# Fitting a minibinder to a mixed polar and hydrophobic surface

A surface that mixes exposed hydrocarbon with both acidic and basic side chains poses an awkward problem: a binder has to cover the greasy parts without stranding the charges away from water. The site considered here, on a bacterial Fis family transcriptional regulator, was such a surface.

The target, possibly one domain of the protein: MQSMRRIAIVDDNPTERLVLKGFIEDAGFILVAEGASGAEALGICRLNSPDLLIMDVKMPGKDGIEAAEEISRCCPTPIVLLTGCDDEETIKRAADAGVMAYLMKPVRGEEIAPAVELAISRFSEFTALRKENEDLKNTLQARKLIEKAKGLLMEREGMSETESFARIRKISMDKRKSMAEVAEVIIMAFDKGR

The starting 93-residue minibinder: DDRIVRRPDLEVALGRVDGYVRLYVRDRDGGVRFSFYLKRPASPEALRVFERVFEEVVAAPVPEIERVMRRAARELRARPDGRDFYESYRVVR

All structures and effects on binding below were computed, and none was checked by experiment. Each mutant was made from the best design so far, the incumbent.

## 1. E11M, R22M, R26Y

In the E11M/R22M/R26Y variant, predicted recognition of the target was poorer. Charged side chains on binder strands 2 and 3 became neutral. Neither this mutant nor the starting design could be placed reliably on the target, so contacts offered no explanation, and the start remained the incumbent.

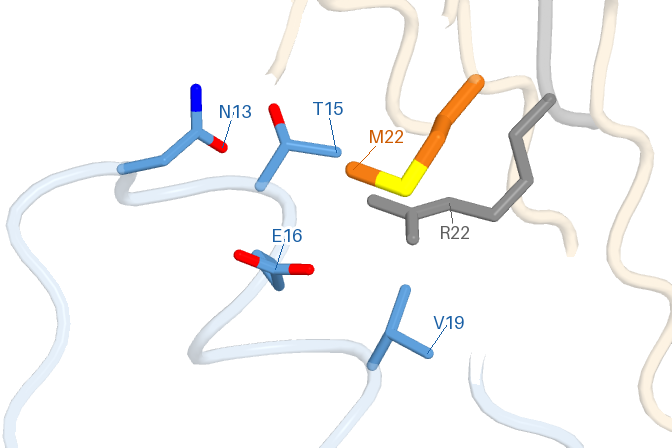
R22M is shown with the old side chain gray, the new one orange, and target Asn13, Thr15, Glu16 and Val19 blue. Here and below, any dashes link polar atoms that lie close in one sampled model; the text goes by what most predictions agree on, which may be fewer bonds.

## 2. D2N, S35T

The D2N/S35T variant was predicted to gain a great deal of affinity, and it became the incumbent. A defined binding mode appeared, with binder loop residue Asn2 grazing target Asn13 and Thr15, and Thr35 on binder strand 4 resting against target Phe23. Removing a charge and adding a methyl group could each have helped, but they were not tested separately.

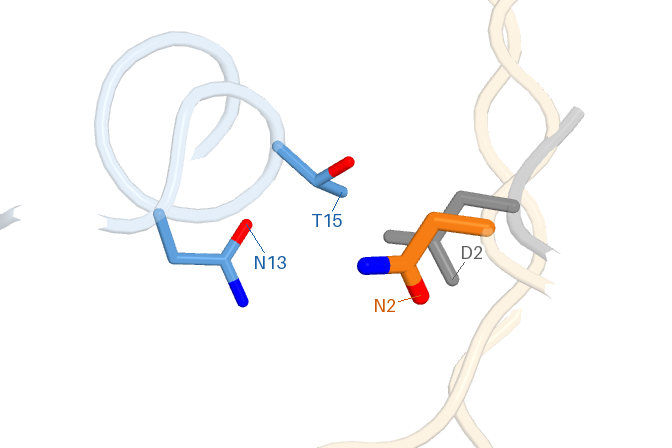
D2N is shown with target Asn13 and Thr15.

## 3. N2Q

The N2Q form gripped the target far less tightly in the model and was dropped. Binder Asn2 had lightly touched target Asn13 and Thr15, whereas with glutamine no convincing complex emerged. Both residues carry an amide, so the extra methylene probably spoiled the fit.

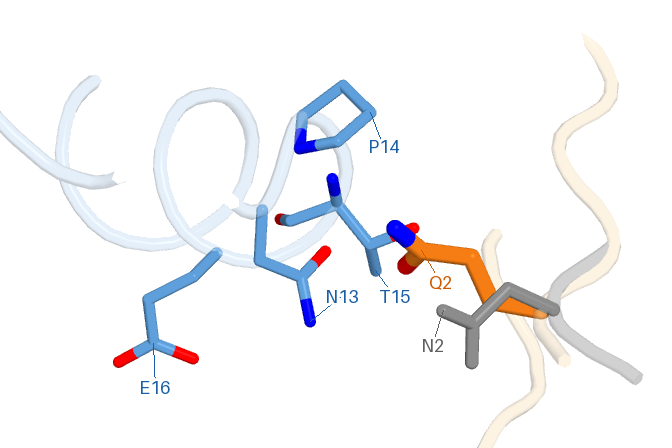
N2Q is overlaid on the earlier pose, with target Asn13, Pro14, Thr15 and Glu16.

## 4. R40N, A42E

With R40N and A42E, the complex was expected to be less stable, so the incumbent stayed. Neither binder loop position held a lasting contact before or after. Elsewhere, binder Asp18 lost its salt bridge to target Lys105 while binder Arg28 gained one to target Glu25, and some packing shifted. These trades did not clearly explain the decline.

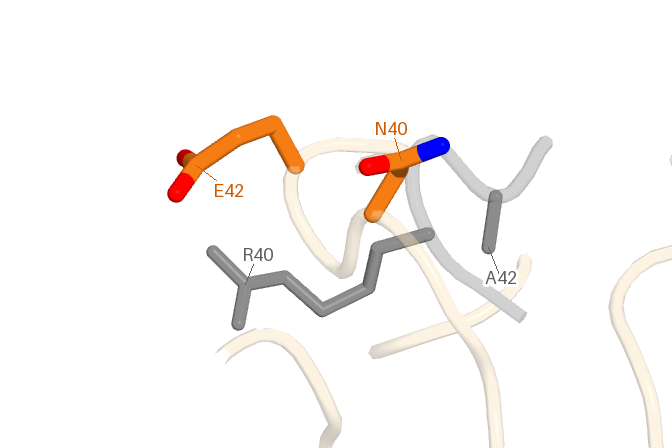
R40N and A42E are shown with no target residue close enough to draw.

## 5. V62D

V62D was expected to weaken the complex severely and was rejected. Val62, in binder helix 2, had made no persistent target contact, yet the mutant had no dependable binding mode. Aspartate is charged and a poor helix former, so it may have disturbed the binder's own fold.

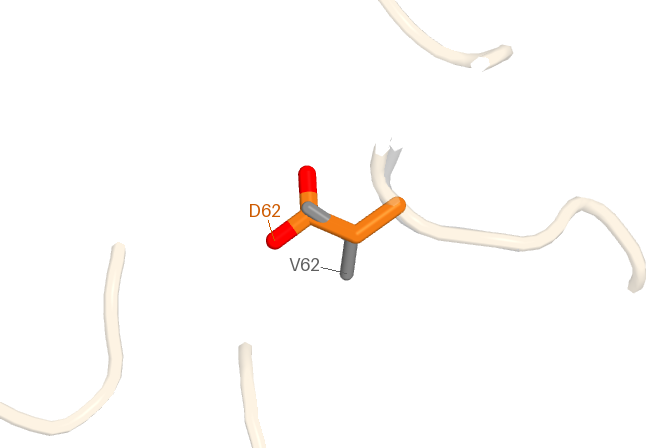
V62D is overlaid on the earlier pose, with no target residue close enough to draw.

## 6. A13D, Y24S

Modelling of A13D with Y24S gave greatly impaired binding, and neither was kept. Binder Ala13 on strand 2 had brushed target Thr15 and Leu18, and binder Tyr24 on strand 3 had covered target Leu18 and Val19. Afterwards, placement became uncertain. A carboxylate beside hydrocarbon and the loss of a broad ring were both plausible causes.

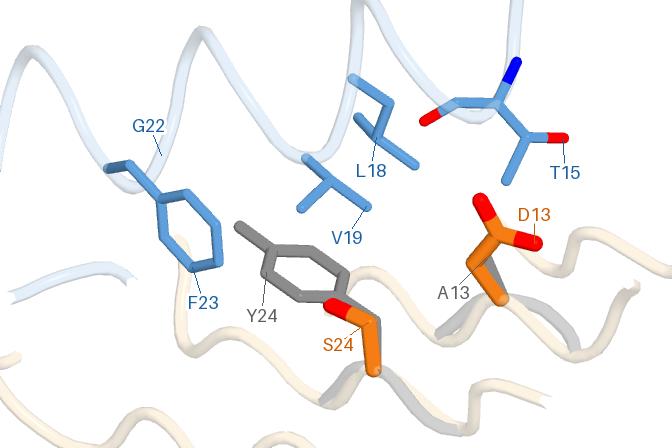
Y24S and A13D are overlaid on the earlier pose, with target Thr15, Leu18, Val19, Gly22 and Phe23.

## 7. R6H, R22D

In the R6H/R22D variant, computed recognition was far poorer, and the incumbent held. Binder Arg6 on strand 1 had only skimmed target Leu18, but binder Arg22 had paired with target Glu16 and lain against Val19. The mutant found no clear docking arrangement. Putting an acid opposite an acid seemed the likelier culprit, though it was not isolated.

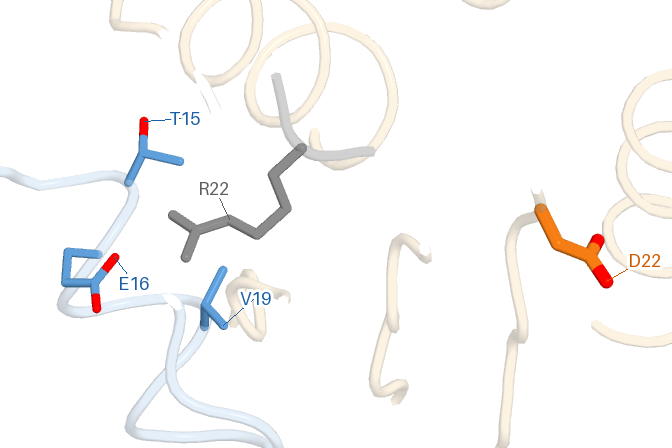
R22D is overlaid on the earlier pose, with target Thr15, Glu16 and Val19.

## 8. V17S

The V17S variant was predicted to gain affinity and became the incumbent. On binder strand 2, valine had scarcely reached target Glu16 and Lys105, while serine settled against Glu16. A small hydroxyl probably suited these charged surroundings better. Binder Asn2 also gained a hydrogen bond to target Asn13, and binder Ile4 shifted from target Thr15 to Pro14 and Leu18, although binder Asp18 let go of target Lys105.

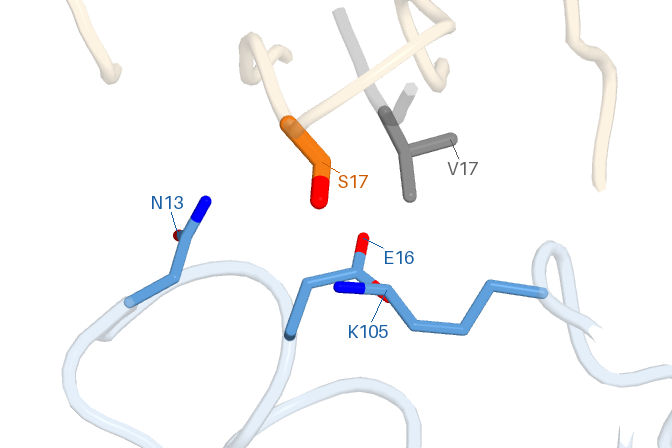
V17S is shown with target Asn13, Glu16 and Lys105.

## 9. A13V, D18E, Y86I

The A13V/D18E/Y86I form gripped less tightly in the model and was discarded. Binder Val13 lay against target Thr15, Leu18 and Val19, binder Glu18 preserved a loop salt bridge to target Lys58, and position 86 on binder strand 5 stayed out of contact. However, binder Asn2 lost its hydrogen bond, and binder Arg6 approached the similarly charged target Lys21. Extra packing may have come at the expense of polar fit.

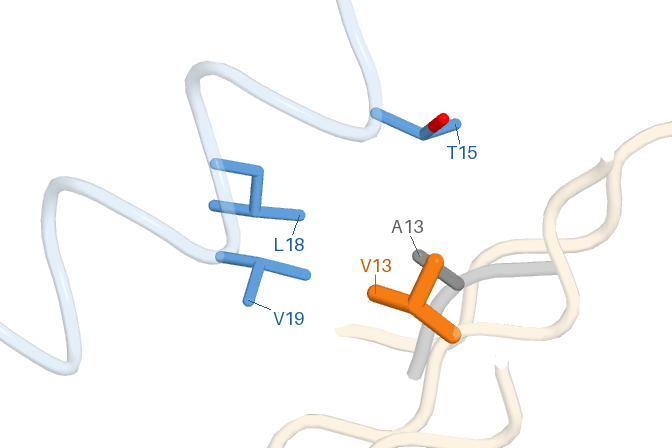
A13V is shown with target Thr15, Leu18 and Val19.

## 10. R26K, R33Y, S88K

Once the binder acquired R26K, R33Y and S88K, the modelled complex was less stable, so none was retained. Binder Arg26 had touched target Gly22 and bridged Glu25 and Asp26, but lysine kept only Asp26. On binder strand 4, Tyr33 preserved contact with target Phe23 and lost the bridge to Asp26. A new bridge from binder Lys88 on strand 5 to target Glu110 apparently failed to compensate.

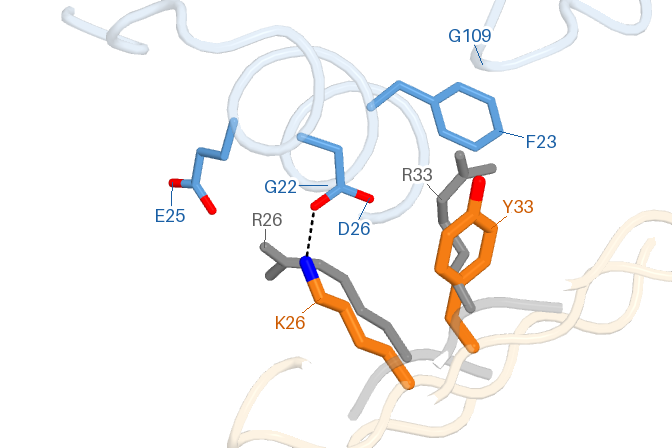
R26K and R33Y are shown with target Gly22, Phe23, Glu25, Asp26 and Gly109.

## 11. R6E, R33S, K39E

R6E, R33S and K39E together were expected to strengthen the complex, and all were carried forward. Binder Glu6 sat more fully against target Leu18 than arginine had, and binder loop residue Glu39 newly reached target Pro106. Binder Ser33 gave up the packing with target Phe23 and the bridge to Asp26, while binder Arg22 gained a hydrogen bond to the backbone of target Val107. The sheet may have seated better, but no single substitution could be credited.

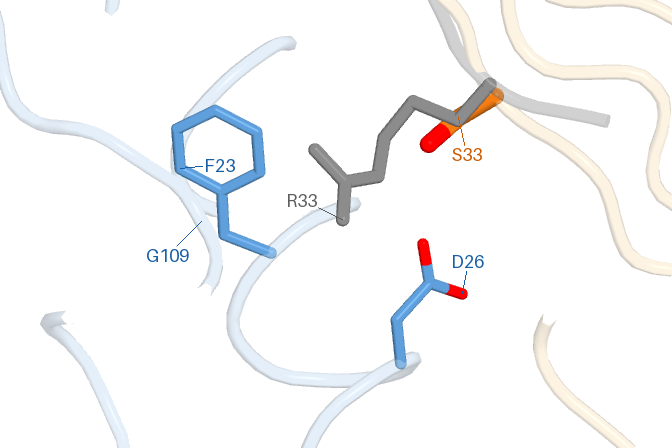
R33S is shown with target Phe23, Asp26 and Gly109.

## 12. E11A, Y20Q, E39Q

The model's output for E11A, Y20Q and E39Q was much impaired binding, leaving the incumbent in place. Binder Ala11 still met target Leu18, while binder Gln39 lost target Pro106. Tyr20 on binder strand 3 had hydrogen-bonded to target Glu16 and spanned Glu16, Lys105 and Pro106, whereas glutamine retained only Pro106. Losing that ring and hydroxyl was the most plausible cause.

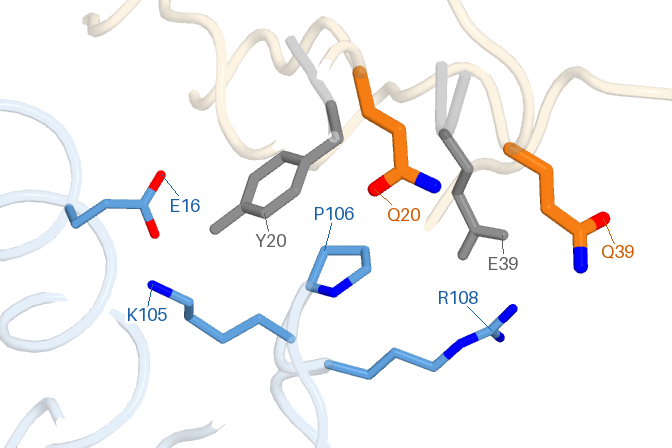
Y20Q and E39Q are shown with target Glu16, Lys105, Pro106 and Arg108.

## 13. Y24F, V92A

In the Y24F/V92A variant, predicted recognition was essentially intact, but the incumbent was not displaced. Binder Phe24 kept the tyrosine's contacts with target Val19 and Phe23 and added Gly22. On binder strand 5, Ala92 touched target Asp26 as valine had. This suggested that the ring at position 24 mattered more than its hydroxyl.

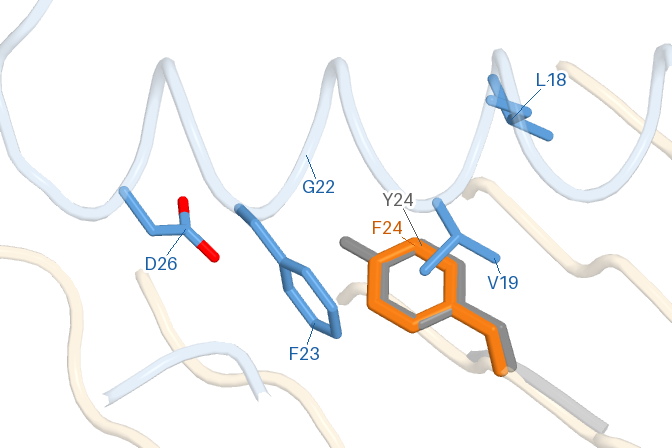
Y24F is shown with target Leu18, Val19, Gly22, Phe23 and Asp26.

## 14. I4M, Y24R, R90H

The I4M/Y24R/R90H variant was predicted to lose much of its affinity and was dropped. Binder Ile4 on strand 1 had nestled against target Pro14, Thr15 and Leu18, and binder Arg90 on strand 5 against target Gly109. No trustworthy arrangement survived. Replacing binder Tyr24 with a charge over target Val19 and Phe23 looked unfavorable, though any of the substitutions could have contributed.

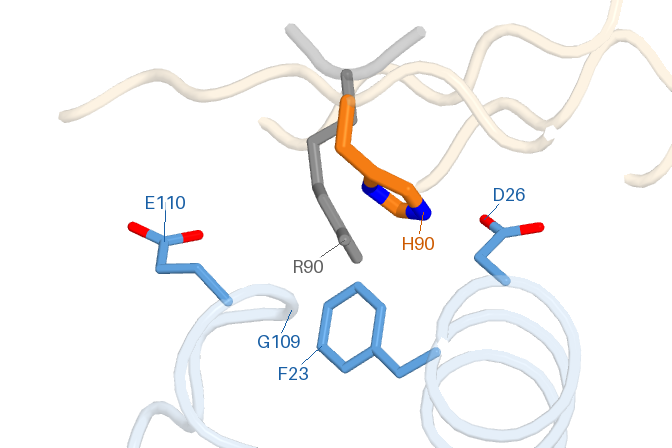
R90H is overlaid on the earlier pose, with target Phe23, Asp26, Gly109 and Glu110.

## 15. E39K, Y86F

The E39K/Y86F form gripped about as tightly in the model and was not adopted. Binder Lys39 lost target Pro106, and binder Phe86 lost a faint contact with target Arg108. Binder Tyr37 moved its hydrogen bond from target Arg108 to the Val107 backbone. Restoring lysine so cheaply hinted that binder Glu39 was dispensable.

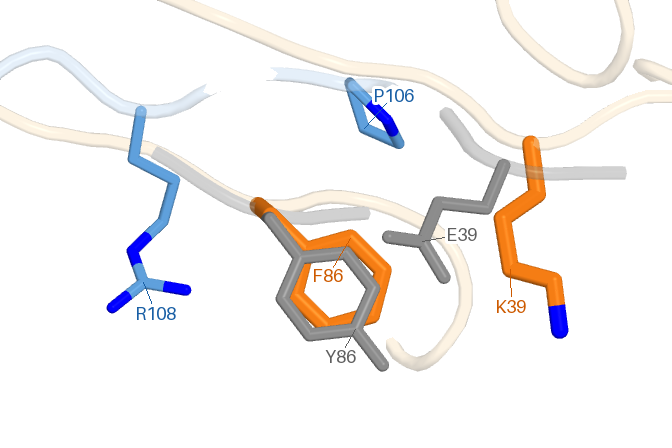
E39K and Y86F are shown with target Pro106 and Arg108.

## 16. S17I, Y37W

With S17I and Y37W, the complex was expected to be far less stable, and the incumbent stayed. Binder Ile17 touched target Glu16 but lacked the hydrogen bond that serine by then made to target Lys105. On binder strand 4, Trp37 still covered target Pro106 and Arg108 but lost the hydrogen bond to Arg108. Binder Tyr20 also parted from target Glu16. Bulk was apparently a poor replacement for well-placed hydroxyls.

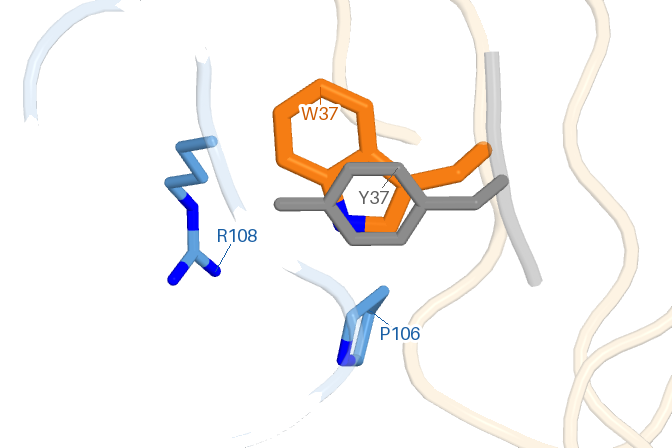
Y37W is shown with target Pro106 and Arg108.

## 17. E45S, A46K

E45S and A46K were expected to leave the complex's stability roughly unchanged and were not kept. Both positions lay in binder helix 1, without sustained target contact in either form, which probably explained the tolerance.

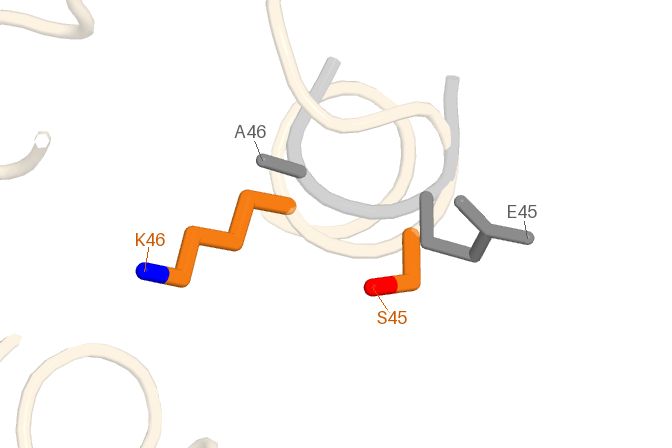
E45S and A46K are shown with no target residue close enough to draw.

## The best design and its lessons

Mutant 11 was the overall best, carrying D2N, R6E, V17S, R33S, S35T and K39E. It was predicted to bind far better than the start, with a confidently modelled interface.

Its sequence: DNRIVERPDLEVALGRSDGYVRLYVRDRDGGVSFTFYLERPASPEALRVFERVFEEVVAAPVPEIERVMRRAARELRARPDGRDFYESYRVVR

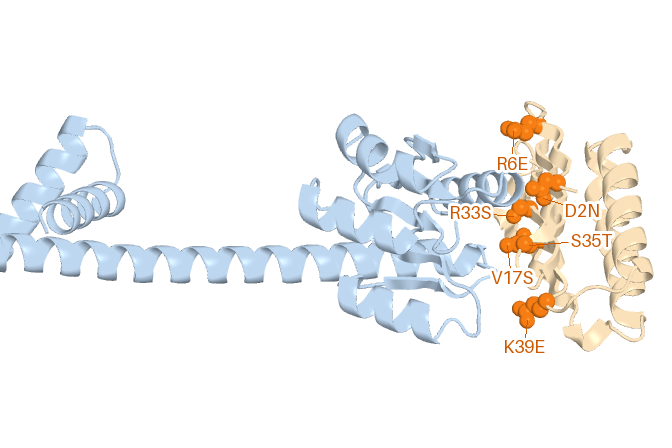
The final complex shows the target in pale blue and the binder in pale orange, with side chains that differ from the start as orange spheres.

The predictions favored a binder sheet with hydrophobic cover flanked by polar partners. An aromatic ring at binder position 24, tyrosine or phenylalanine, covered target Val19 and Phe23, while binder Ile4 covered target Pro14 and Leu18. Arginines at binder positions 22 and 26 met the target's acids, Glu16 for the first and Glu25 and Asp26 for the second. Binder Tyr20 and Tyr37 combined hydrogen bonding with packing along the target loop from Lys105 to Arg108. These preferences were inferred from combined substitutions, whereas single ones supported asparagine over glutamine at binder position 2 and serine over valine at 17.

The models argued against charges at binder positions 13 and 24, an acid facing target Glu16, bulk in place of hydrogen-bonding hydroxyls, and aspartate at binder position 62, even though it made no steady contact with the target as valine.